# Designing an antibody against MerD

The target is the HTH-type transcriptional regulator MerD from Acinetobacter calcoaceticus.

Target sequence: MSAYTVSRLALDAGVSVHIVRDYLLRGLLRPVACTTGGYGLFDDTALQRLRFVRAAFEAGIGLDALARLCRALDAADGDGASAQLAVLRQLVERRREALASLEMQLAAMPTEPAQHAESLP

Starting antibody Fv, with VH and VL each numbered sequentially: VH: EVQLVQSGAEVKKPGASVKVSCKASGYTFTDLWIHWVRQAPGQGLEWIGGIDPKTGETKYRQKFQGRVTMTADTSTSTVYMELSSLRSEDTAVYYCARIVGPDVVVDDSDPRHVWGQGTLVTVSS VL: DVQVTQSPSSLSASVGDRVTITCRSSQSLLFDDEIYPLSWYLHKPGKAPQLLIYEASNRASGVPDRFSGSGSGTDFTLTISSLQPEDFATYYCMQNVKAPLTFGQGTKVEIK

Co-folded model of the target and the binder:
Amino acid sequence: MSAYTVSRLALDAGVSVHIVRDYLLRGLLRPVACTTGGYGLFDDTALQRLRFVRAAFEAGIGLDALARLCRALDAADGDGASAQLAVLRQLVERRREALASLEMQLAAMPTEPAQHAESLP
Amino acid sequence: EVQLVQSGAEVKKPGASVKVSCKASGYTFTDLWIHWVRQAPGQGLEWIGGIDPKTGETKYRQKFQGRVTMTADTSTSTVYMELSSLRSEDTAVYYCARIVGPDVVVDDSDPRHVWGQGTLVTVSS
Amino acid sequence: DVQVTQSPSSLSASVGDRVTITCRSSQSLLFDDEIYPLSWYLHKPGKAPQLLIYEASNRASGVPDRFSGSGSGTDFTLTISSLQPEDFATYYCMQNVKAPLTFGQGTKVEIK
Repeated sequence: MSAYTVSRLALDAGVSVHIVRDYLLRGLLRPVACTTGGYGLFDDTALQRLRFVRAAFEAGIGLDALARLCRALDAADGDGASAQLAVLRQLVERRREALASLEMQLAAMPTEPAQHAESLP
Repeated sequence: EVQLVQSGAEVKKPGASVKVSCKASGYTFTDLWIHWVRQAPGQGLEWIGGIDPKTGETKYRQKFQGRVTMTADTSTSTVYMELSSLRSEDTAVYYCARIVGPDVVVDDSDPRHVWGQGTLVTVSS
Repeated sequence: DVQVTQSPSSLSASVGDRVTITCRSSQSLLFDDEIYPLSWYLHKPGKAPQLLIYEASNRASGVPDRFSGSGSGTDFTLTISSLQPEDFATYYCMQNVKAPLTFGQGTKVEIK
């Protein structure tokens, strides 16, 4: 079974150590064990969670919503986790709708900046 | 509040054993190692060993290997250190301690390194 | 095992003086590519050791600004910028990179 330090976890997930430490503070990650010196050790499940949270964040999902899901999962609260997943699915759908709207606006945007910019409200 | 509270002073004869307790409160007992450190009169601080309460894993300084046993009772959040075959040079104040690195999240009021109040063990004939 | 050695063994200073204590380890204390698990404690008779500095340079909660730590690799320093009457004590460095955890032999600071 693999054991990762914070630096190794960050390297394997392709993120900075600062991101990993921020996620620890927010309750998005938890160590599975500690060294005798008091430093956290992480397993493959932590790596998979880090990748999931990172992908969701990059898709525009807020860290607060992700933290609520992670806390429910860590507490083995199945009803709480199901509720948070439903919230996240709604957020993802709203993001998809917003991006589709933005895409339409970009496609309609003029390429002659000076004249067109003056006519806009 | 995070606290480590130790059992009271002990007086022992050479060759006896002593068992010191350390009760933890204010944090999740199984998350972190508990260490034992002693200070003999006129001497510095000396690490004896530590225990991971989650697994029962122990590590001991070589000079104590074979004479020291550390155990943890998760139902009472208490760690014990037993030192056998006592000698006069084992006279010391014994401390338990919890040490936390920055990648373990603690409350703002948590001082990170918490020490018990100390237990004087006196070994005399 | 990682040994840590303090200097000086003792010193006398006046209130207001700048005091510097050094700690040298037998090998680099670099942990996880970025951290130096080197702590400084203040210890007075009859009391438990009090954490001043952790990770070489981080001041513990409630510790006055006059205490600072620095260093990397094998060489570390505790500085008291303006010594106060309550600062007379014995100071210890400790490494928690790996077991066995080890302490310096201590530095006794006496106020004149």

All structures here are computer models, and all binding effects are predicted from them rather than measured.

## Design 1

Is the variant with VH Asp103 to Ser and VL Glu55 to Leu worth pursuing for binding?

Result: No, it is predicted to bind worse. VH Asp103, in CDR-H3, touches target Val6 and hydrogen-bonds to the Gly40 backbone, while VL Glu55, in CDR-L2, bonds to target Tyr39. Serine is shorter and leucine nonpolar, so these bonds may be lost, but the variant cannot be placed reliably. The starting antibody remains the working design.

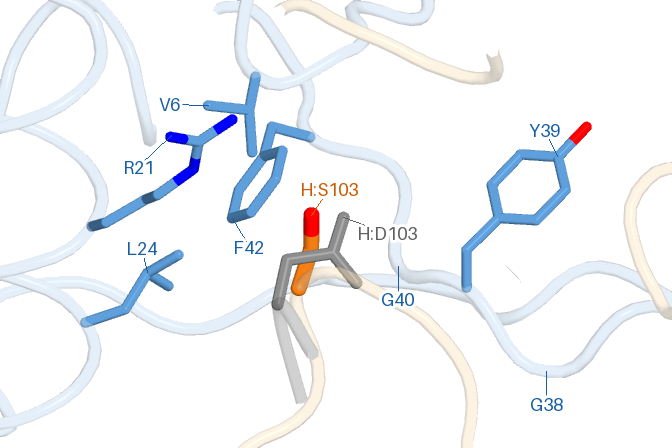
VH Asp103 to Ser near target Val6 and Gly40, with the old side chain gray, the new one orange and target residues blue. In every panel, a dashed line is a polar contact in that particular model; the text follows the consensus of the predictions, so the two can differ.

## Design 2

Consider VH Trp33 to Ile, VH Ile34 to Thr and VL Glu34 to Asp. Do they raise, lower or preserve binding?

Result: They lower predicted binding sharply. Beforehand, VH Trp33 in CDR-H1 bonds to the target Cys34 backbone and rests against Thr36, VL Glu34 touches target Val17, and VH Ile34 has no stable contact. No dependable structure emerges to show which mutation matters.

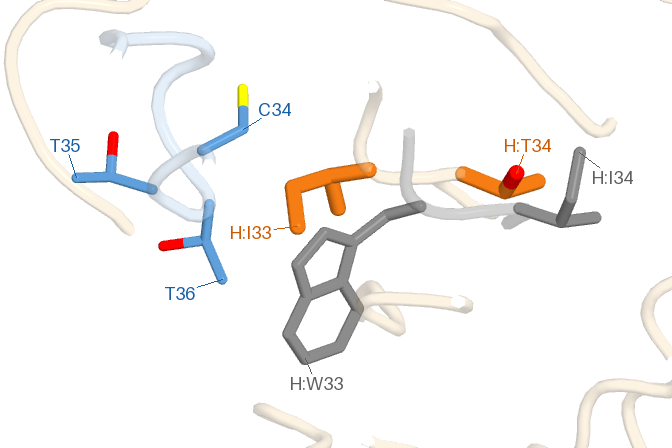
VH Trp33 to Ile and VH Ile34 to Thr beside target Cys34, Thr35 and Thr36.

## Design 3

How do VH Asp107 to Glu, VL Asn96 to Ile and VL Lys98 to Gln affect affinity?

Result: Predicted affinity decreases. In CDR-L3, VL Ile96 lies against target Gly37 and Tyr39 but cannot reproduce asparagine's hydrogen bond to the Gly37 backbone. That may explain the loss, since the other mutated positions scarcely meet MerD.

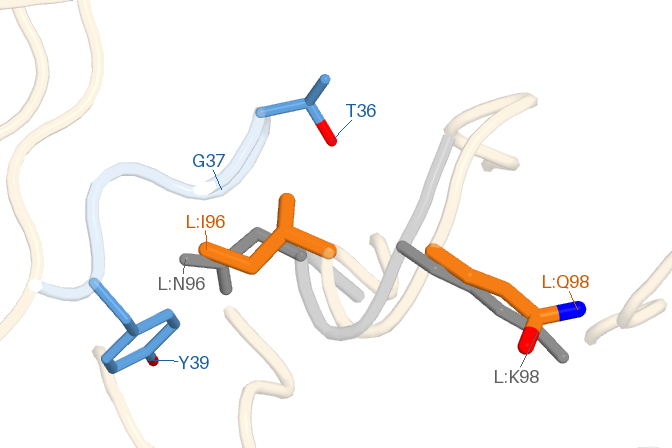
VL Asn96 to Ile and VL Lys98 to Gln near target Thr36, Gly37 and Tyr39.

## Design 4

Does the variant with VL Ile35 to Phe, VL Pro37 to Ala and VL Asn96 to Asp retain less affinity than the working design?

Result: No, computed affinity is about the same. The larger VL Phe35 reaches target Val6 and Arg21, and VL Glu55 trades target Tyr39 for a salt bridge with Arg21. VL Asp96 loses the bond to target Gly37, so gains and losses may cancel.

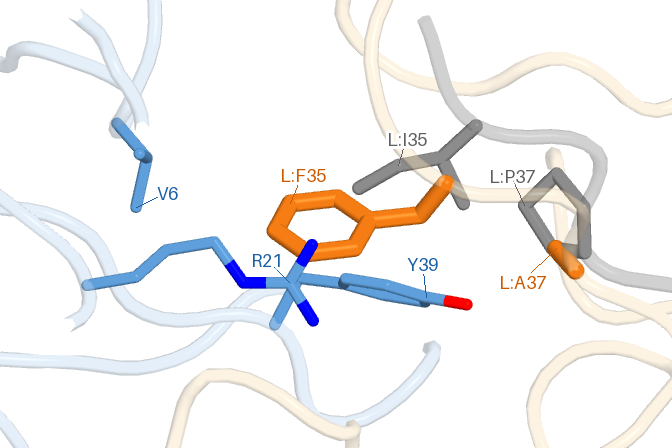
VL Ile35 to Phe and VL Pro37 to Ala near target Val6, Arg21 and Tyr39.

## Design 5

Do VH Asp52 to Tyr and VH Asp103 to Asn strengthen or weaken the complex?

Result: They strengthen the modelled complex. Where aspartate made no stable contact, VH Tyr52 in CDR-H2 reaches target Cys34 and hydrogen-bonds to its backbone. The neutral VH Asn103 keeps target Val6, adds Phe42 and bonds to Arg21 instead of Gly40. Either mutation could drive the gain, and both enter the working design.

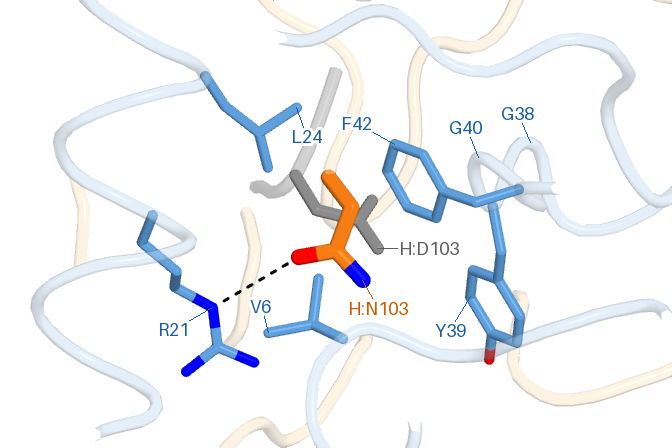
VH Asp103 to Asn among target Val6, Arg21, Gly40 and Phe42.

## Design 6

Are VL Phe31 to Arg, VL Ile35 to Val and VL Val97 to Tyr worth pursuing?

Result: Not for binding, which is predicted to stay about level. VL Arg31 lies against target Tyr39 as phenylalanine did. VH Asn103 loses its bond to target Arg21, but the VL Asp33 backbone gains one, perhaps compensating.

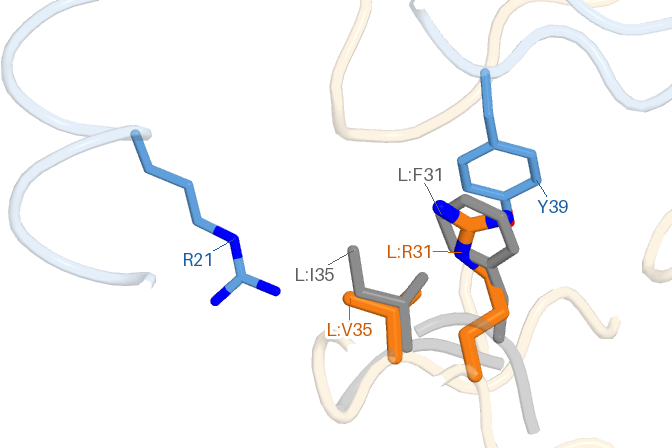
VL Phe31 to Arg and VL Ile35 to Val beside target Arg21 and Tyr39.

## Design 7

Consider VH Trp33 to Ile and VL Asn96 to Ala. Do they raise, lower or preserve binding?

Result: They greatly lower expected binding. In the working design, VH Trp33 bonds to the target backbone at Cys34 and Thr35, and VL Asn96 does so at Gly37. Neither new side chain can hydrogen-bond, a possible cause, although the variant's placement is too uncertain to tell.

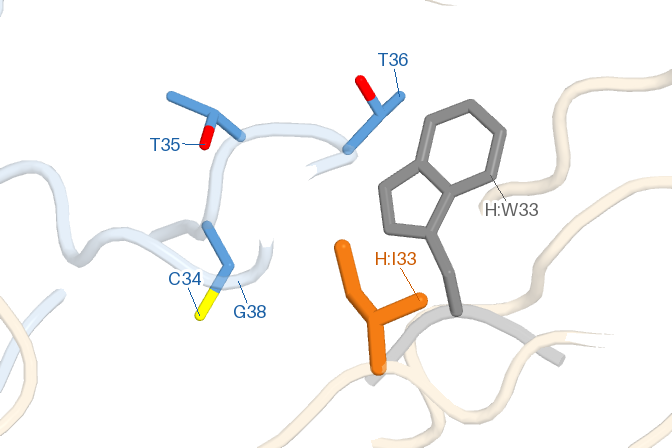
VH Trp33 to Ile near target Cys34, Thr35 and Thr36.

## Design 8

What effect do VH Lys59 to Asn, VL Asp32 to Tyr and VL Val97 to Phe have on affinity?

Result: No discernible effect is predicted. VL Asp32, in CDR-L1, hydrogen-bonds along target Thr5 to Ser7 and pairs with Arg21, whereas tyrosine leans on target Val6 and Val17. This packing, plus a new bond from VH Asn59 to target Thr36, may offset the polar losses.

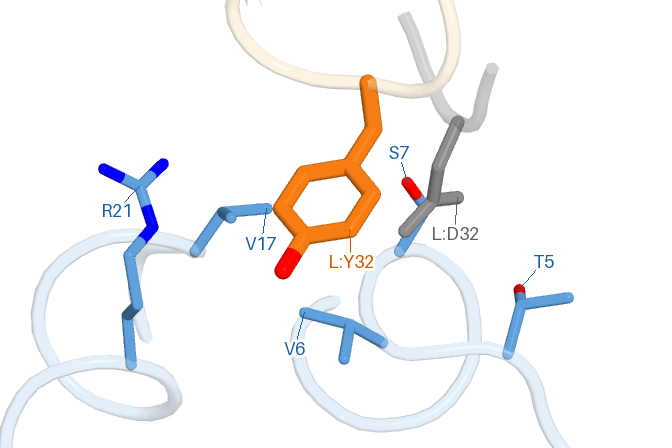
VL Asp32 to Tyr among target Thr5, Val6, Ser7, Val17 and Arg21.

## Design 9

Do VH Trp33 to Asp, VL Asp33 to Glu and VL Glu34 to Met leave less affinity than the working design has?

Result: Yes, far less by prediction. A small acid replaces the ring covering target Cys34 to Thr36, and methionine cannot keep the salt bridge from VL Glu34 to target Arg21. Both are plausible costs, but the new contacts cannot be modelled reliably.

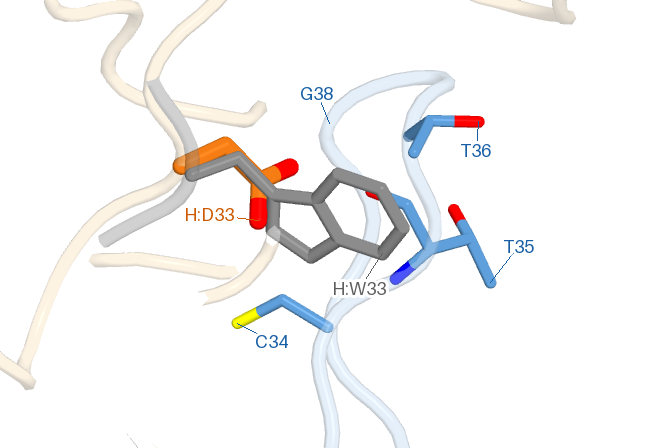
VH Trp33 to Asp near target Cys34 and Thr36, with the old binder overlaid on the new pose.

## Design 10

Do VH Trp33 to Tyr and VH Val105 to Phe strengthen or weaken the complex?

Result: Neither, as predicted binding is similar. VH Tyr33 still covers target Thr35 and Thr36, without tryptophan's backbone bonds. VH Phe105 only grazes target Leu25, where valine met Leu24 and Leu25. New contacts, including a bond from VH Lys59 to target Thr36, may make up the difference.

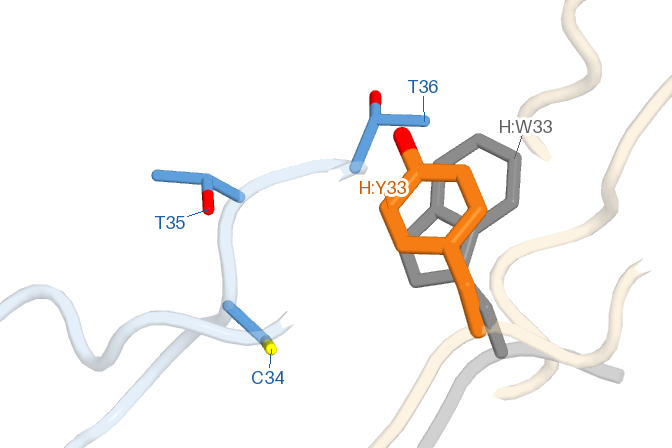
VH Trp33 to Tyr beside target Cys34, Thr35 and Thr36.

## Design 11

Is the variant with VH Trp33 to His and VL Pro37 to Trp worth pursuing?

Result: Not for binding, which is computed to be essentially unchanged. Histidine also offers a ring NH, and it preserves the packing and backbone bonds at target Cys34 and Thr35. VL Trp37 keeps target Tyr39 and adds Gly37, without evident benefit.

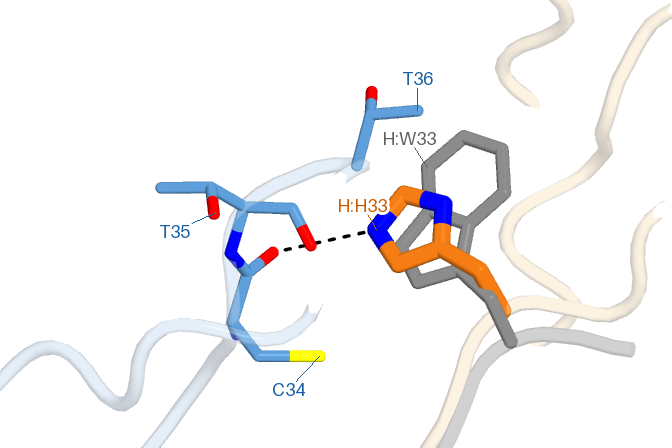
VH Trp33 to His beside target Cys34, Thr35 and Thr36.

## Design 12

Consider VH Trp33 to Ile, VH Asn103 to Asp and VL Val97 to Leu. Does binding rise, fall or hold?

Result: Predicted binding falls steeply. The mutations remove the ring that bonds to target Cys34 and Thr35 and restore a charge near target Val6 and Phe42. They also alter VL Val97, whose backbone bonds to target Tyr39. Without a trustworthy structure, the cause stays open.

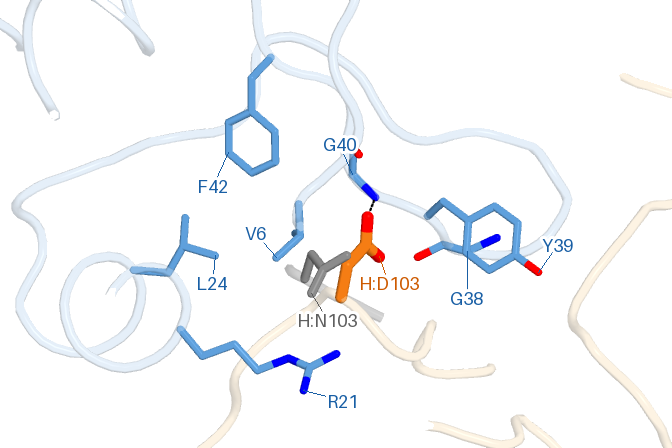
VH Asn103 to Asp among target Val6, Arg21 and Phe42.

## Design 13

How do VH Tyr52 to Met, VH Ile99 to Gln and VL Phe31 to Trp affect affinity?

Result: Modelled affinity decreases. VH Gln99 gains bonds to the target backbone at Thr36 and Gly37, and VL Trp31 adds target Thr5. However, VH Met52 only brushes target Cys34, and VH Lys54 releases target Val32. Loosening CDR-H2 from this strand may outweigh the gains.

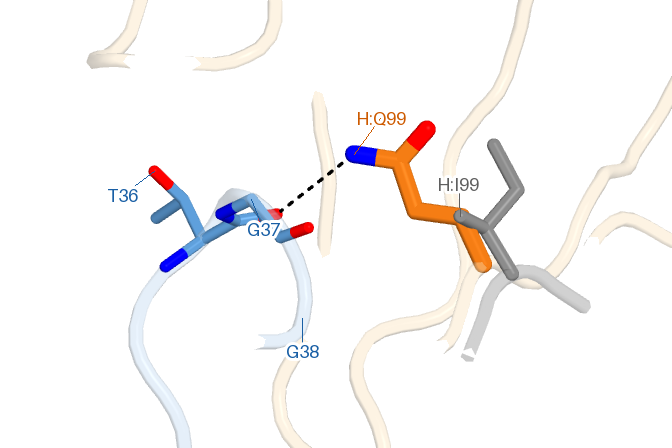
VH Ile99 to Gln beside target Thr36, Gly37 and Gly38.

## Design 14

Does the variant with VH Asn103 to Val, VH Val105 to Leu and VL Asp32 to Met retain less affinity than the working design?

Result: Yes, it is predicted to retain much less. VH Val103 keeps only target Val6, VL Met32 keeps only target Thr5, and VH Leu105 leaves target Leu24 and Leu25. Losing polar bonds and packing together probably explains the drop.

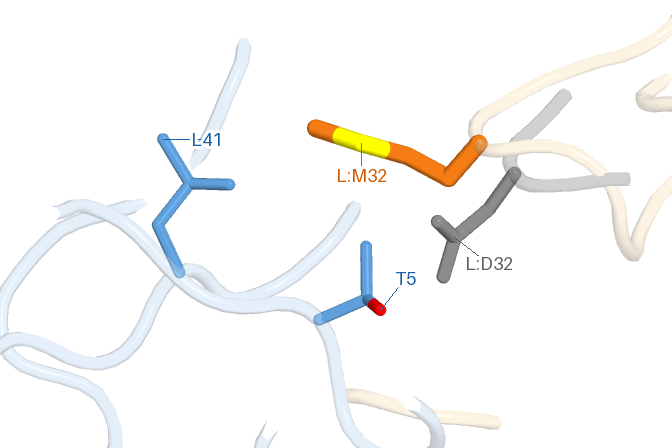
VL Asp32 to Met near target Thr5 and Leu41, with the old binder overlaid on the new pose.

## Design 15

Do VH Val104 to Ile, VL Phe31 to Tyr and VL Lys98 to Glu strengthen or weaken the complex?

Result: They are predicted to strengthen it. The longer VH Ile104 settles against target Gly40, which valine only skimmed. VL Tyr31 keeps a ring on target Tyr39, and VL Glu98 has no stable contact. Closer packing may help, though no mutation is tested alone. All three join the working design.

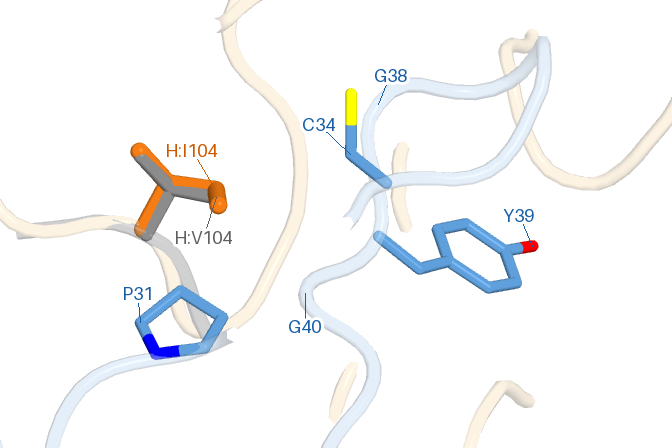
VH Val104 to Ile near target Pro31, Tyr39 and Gly40.

## Design 16

Are VL Tyr31 to Val and VL Ala99 to Phe worth pursuing for binding?

Result: No, expected binding is far worse. Valine removes the ring lying against target Tyr39, while phenylalanine adds bulk where alanine meets target Thr36. Lost reach or crowding could be responsible, but the model settles on no reliable arrangement.

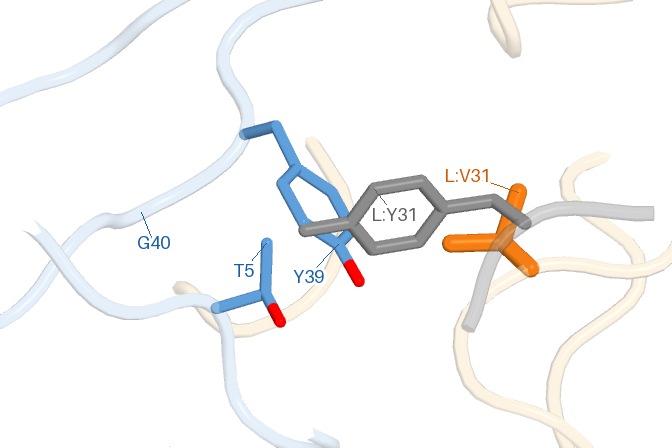
VL Tyr31 to Val near target Thr5, Tyr39 and Gly40.

## Design 17

Consider VH Trp33 to Ile and VL Ile35 to Glu. Do they raise, lower or preserve binding?

Result: They roughly preserve predicted binding. VH Ile33 touches target Cys34 and Thr36 without tryptophan's hydrogen bonds, while VL Glu35 turns simple contact with target Arg21 into a salt bridge. That bridge, or the changed surroundings, may explain why isoleucine is tolerated this time.

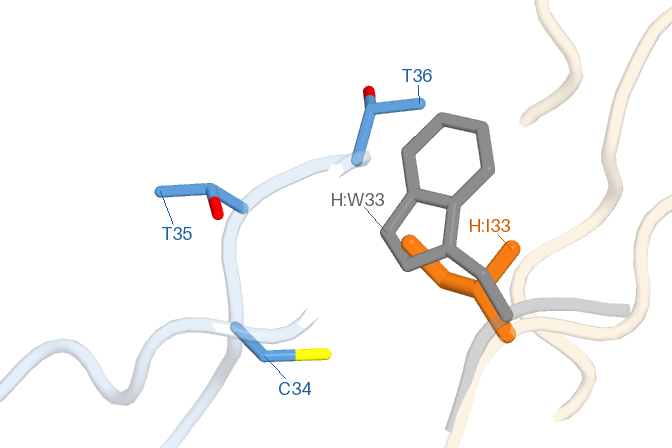
VH Trp33 to Ile beside target Cys34, Thr35 and Thr36.

## Design 18

What do VH Lys59 to Gln, VH Gly101 to Tyr and VH Asn103 to Tyr do to affinity?

Result: Computed affinity decreases. VH Gln59 adds a bond to target Thr36, and both tyrosines pack broadly, reaching target Leu24. Yet VH Val105 loses target Leu24 and Leu25, and VH Pro102 loses target Tyr39. The large rings seem to displace existing CDR-H3 contacts.

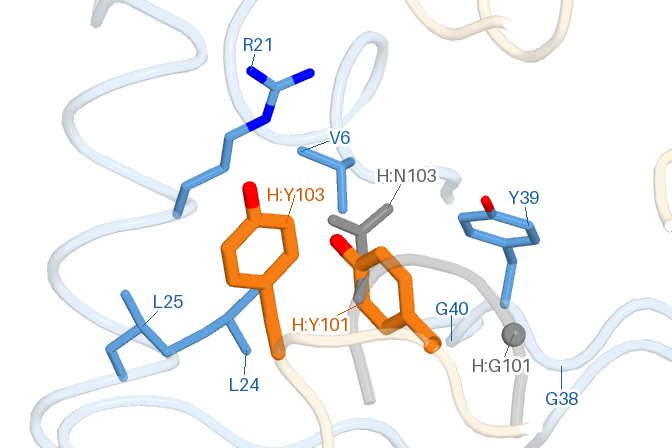
VH Gly101 to Tyr and VH Asn103 to Tyr near target Arg21, Leu24, Leu25 and Tyr39.

## Design 19

Does the variant with VH Thr55 to Asn, VH Pro102 to Gly and VL Ile35 to Val retain less affinity than the working design?

Result: No, it is predicted to hold more. The VH Gly102 backbone bonds to target Arg21, and VH Asn103 takes over proline's contacts with target Tyr39 and Gly40. VL Val35 meets target Tyr39 instead of Arg21, while VH Asn55 makes no stable contact. Glycine's flexibility may let the loop fit better, though its share is unknown. All three mutations are kept.

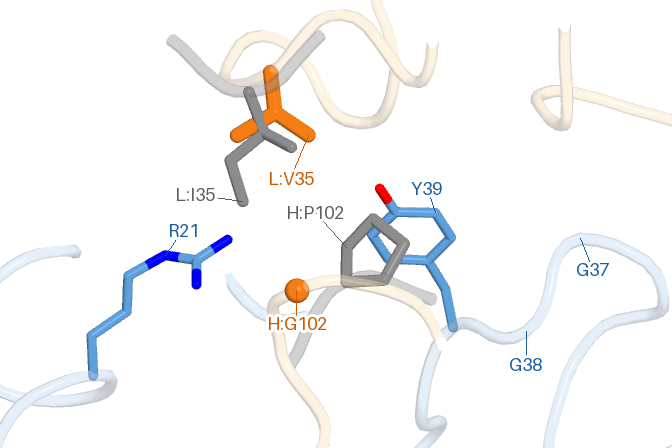
VH Pro102 to Gly and VL Ile35 to Val near target Arg21 and Tyr39.

## What MerD wants from a binder

Design 19 is the best overall, with a confidently modelled interface and far better predicted binding than the start. It combines the mutations of designs 5, 15 and 19.

Final sequence: VH: EVQLVQSGAEVKKPGASVKVSCKASGYTFTDLWIHWVRQAPGQGLEWIGGIYPKNGETKYRQKFQGRVTMTADTSTSTVYMELSSLRSEDTAVYYCARIVGGNIVVDDSDPRHVWGQGTLVTVSS VL: DVQVTQSPSSLSASVGDRVTITCRSSQSLLYDDEVYPLSWYLHKPGKAPQLLIYEASNRASGVPDRFSGSGSGTDFTLTISSLQPEDFATYYCMQNVEAPLTFGQGTKVEIK

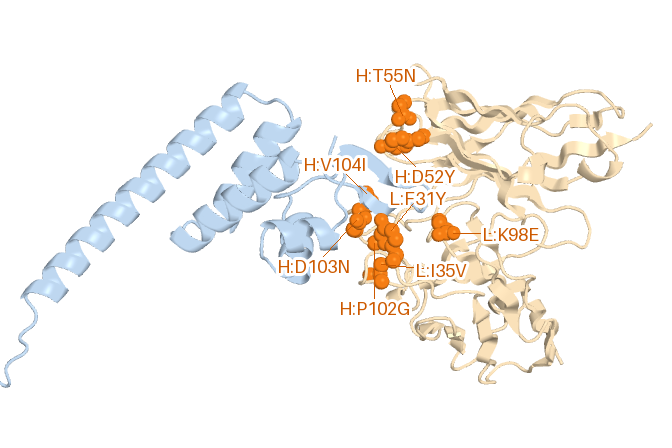
The final complex, with MerD pale blue, the antibody pale orange and side chains that differ from the start as orange spheres.

The predictions favor hydrogen bonds to the target backbone from Val32 to Gly40. Rings that both pack and bond suit the region around target Cys34: Trp or His at VH 33, and Tyr at VH 52. VH His35, VH Lys54, VH Gly101 and VL Asn96 extend this bonding.

In CDR-H3, they favor small residues followed by branched hydrophobic ones: VH Gly102 and Asn103, then VH Ile104 against target Pro31 and Gly40, and VH Val105 against target Leu24 and Leu25. Target Tyr39 is surrounded by VL Tyr31, Val35, Pro37 and Glu55. The acidic VL Asp32 and Glu34 suit target Thr5 to Ser7 and Arg21, respectively.

The predictions generally disfavor combinations that remove the rings at VH 33 or 52, crowd VH 101 and 103, make VL 96 nonpolar, or shrink VL 31 while enlarging VL 99. These lessons come from grouped mutations and depend on context, so weigh each new contact against those it displaces.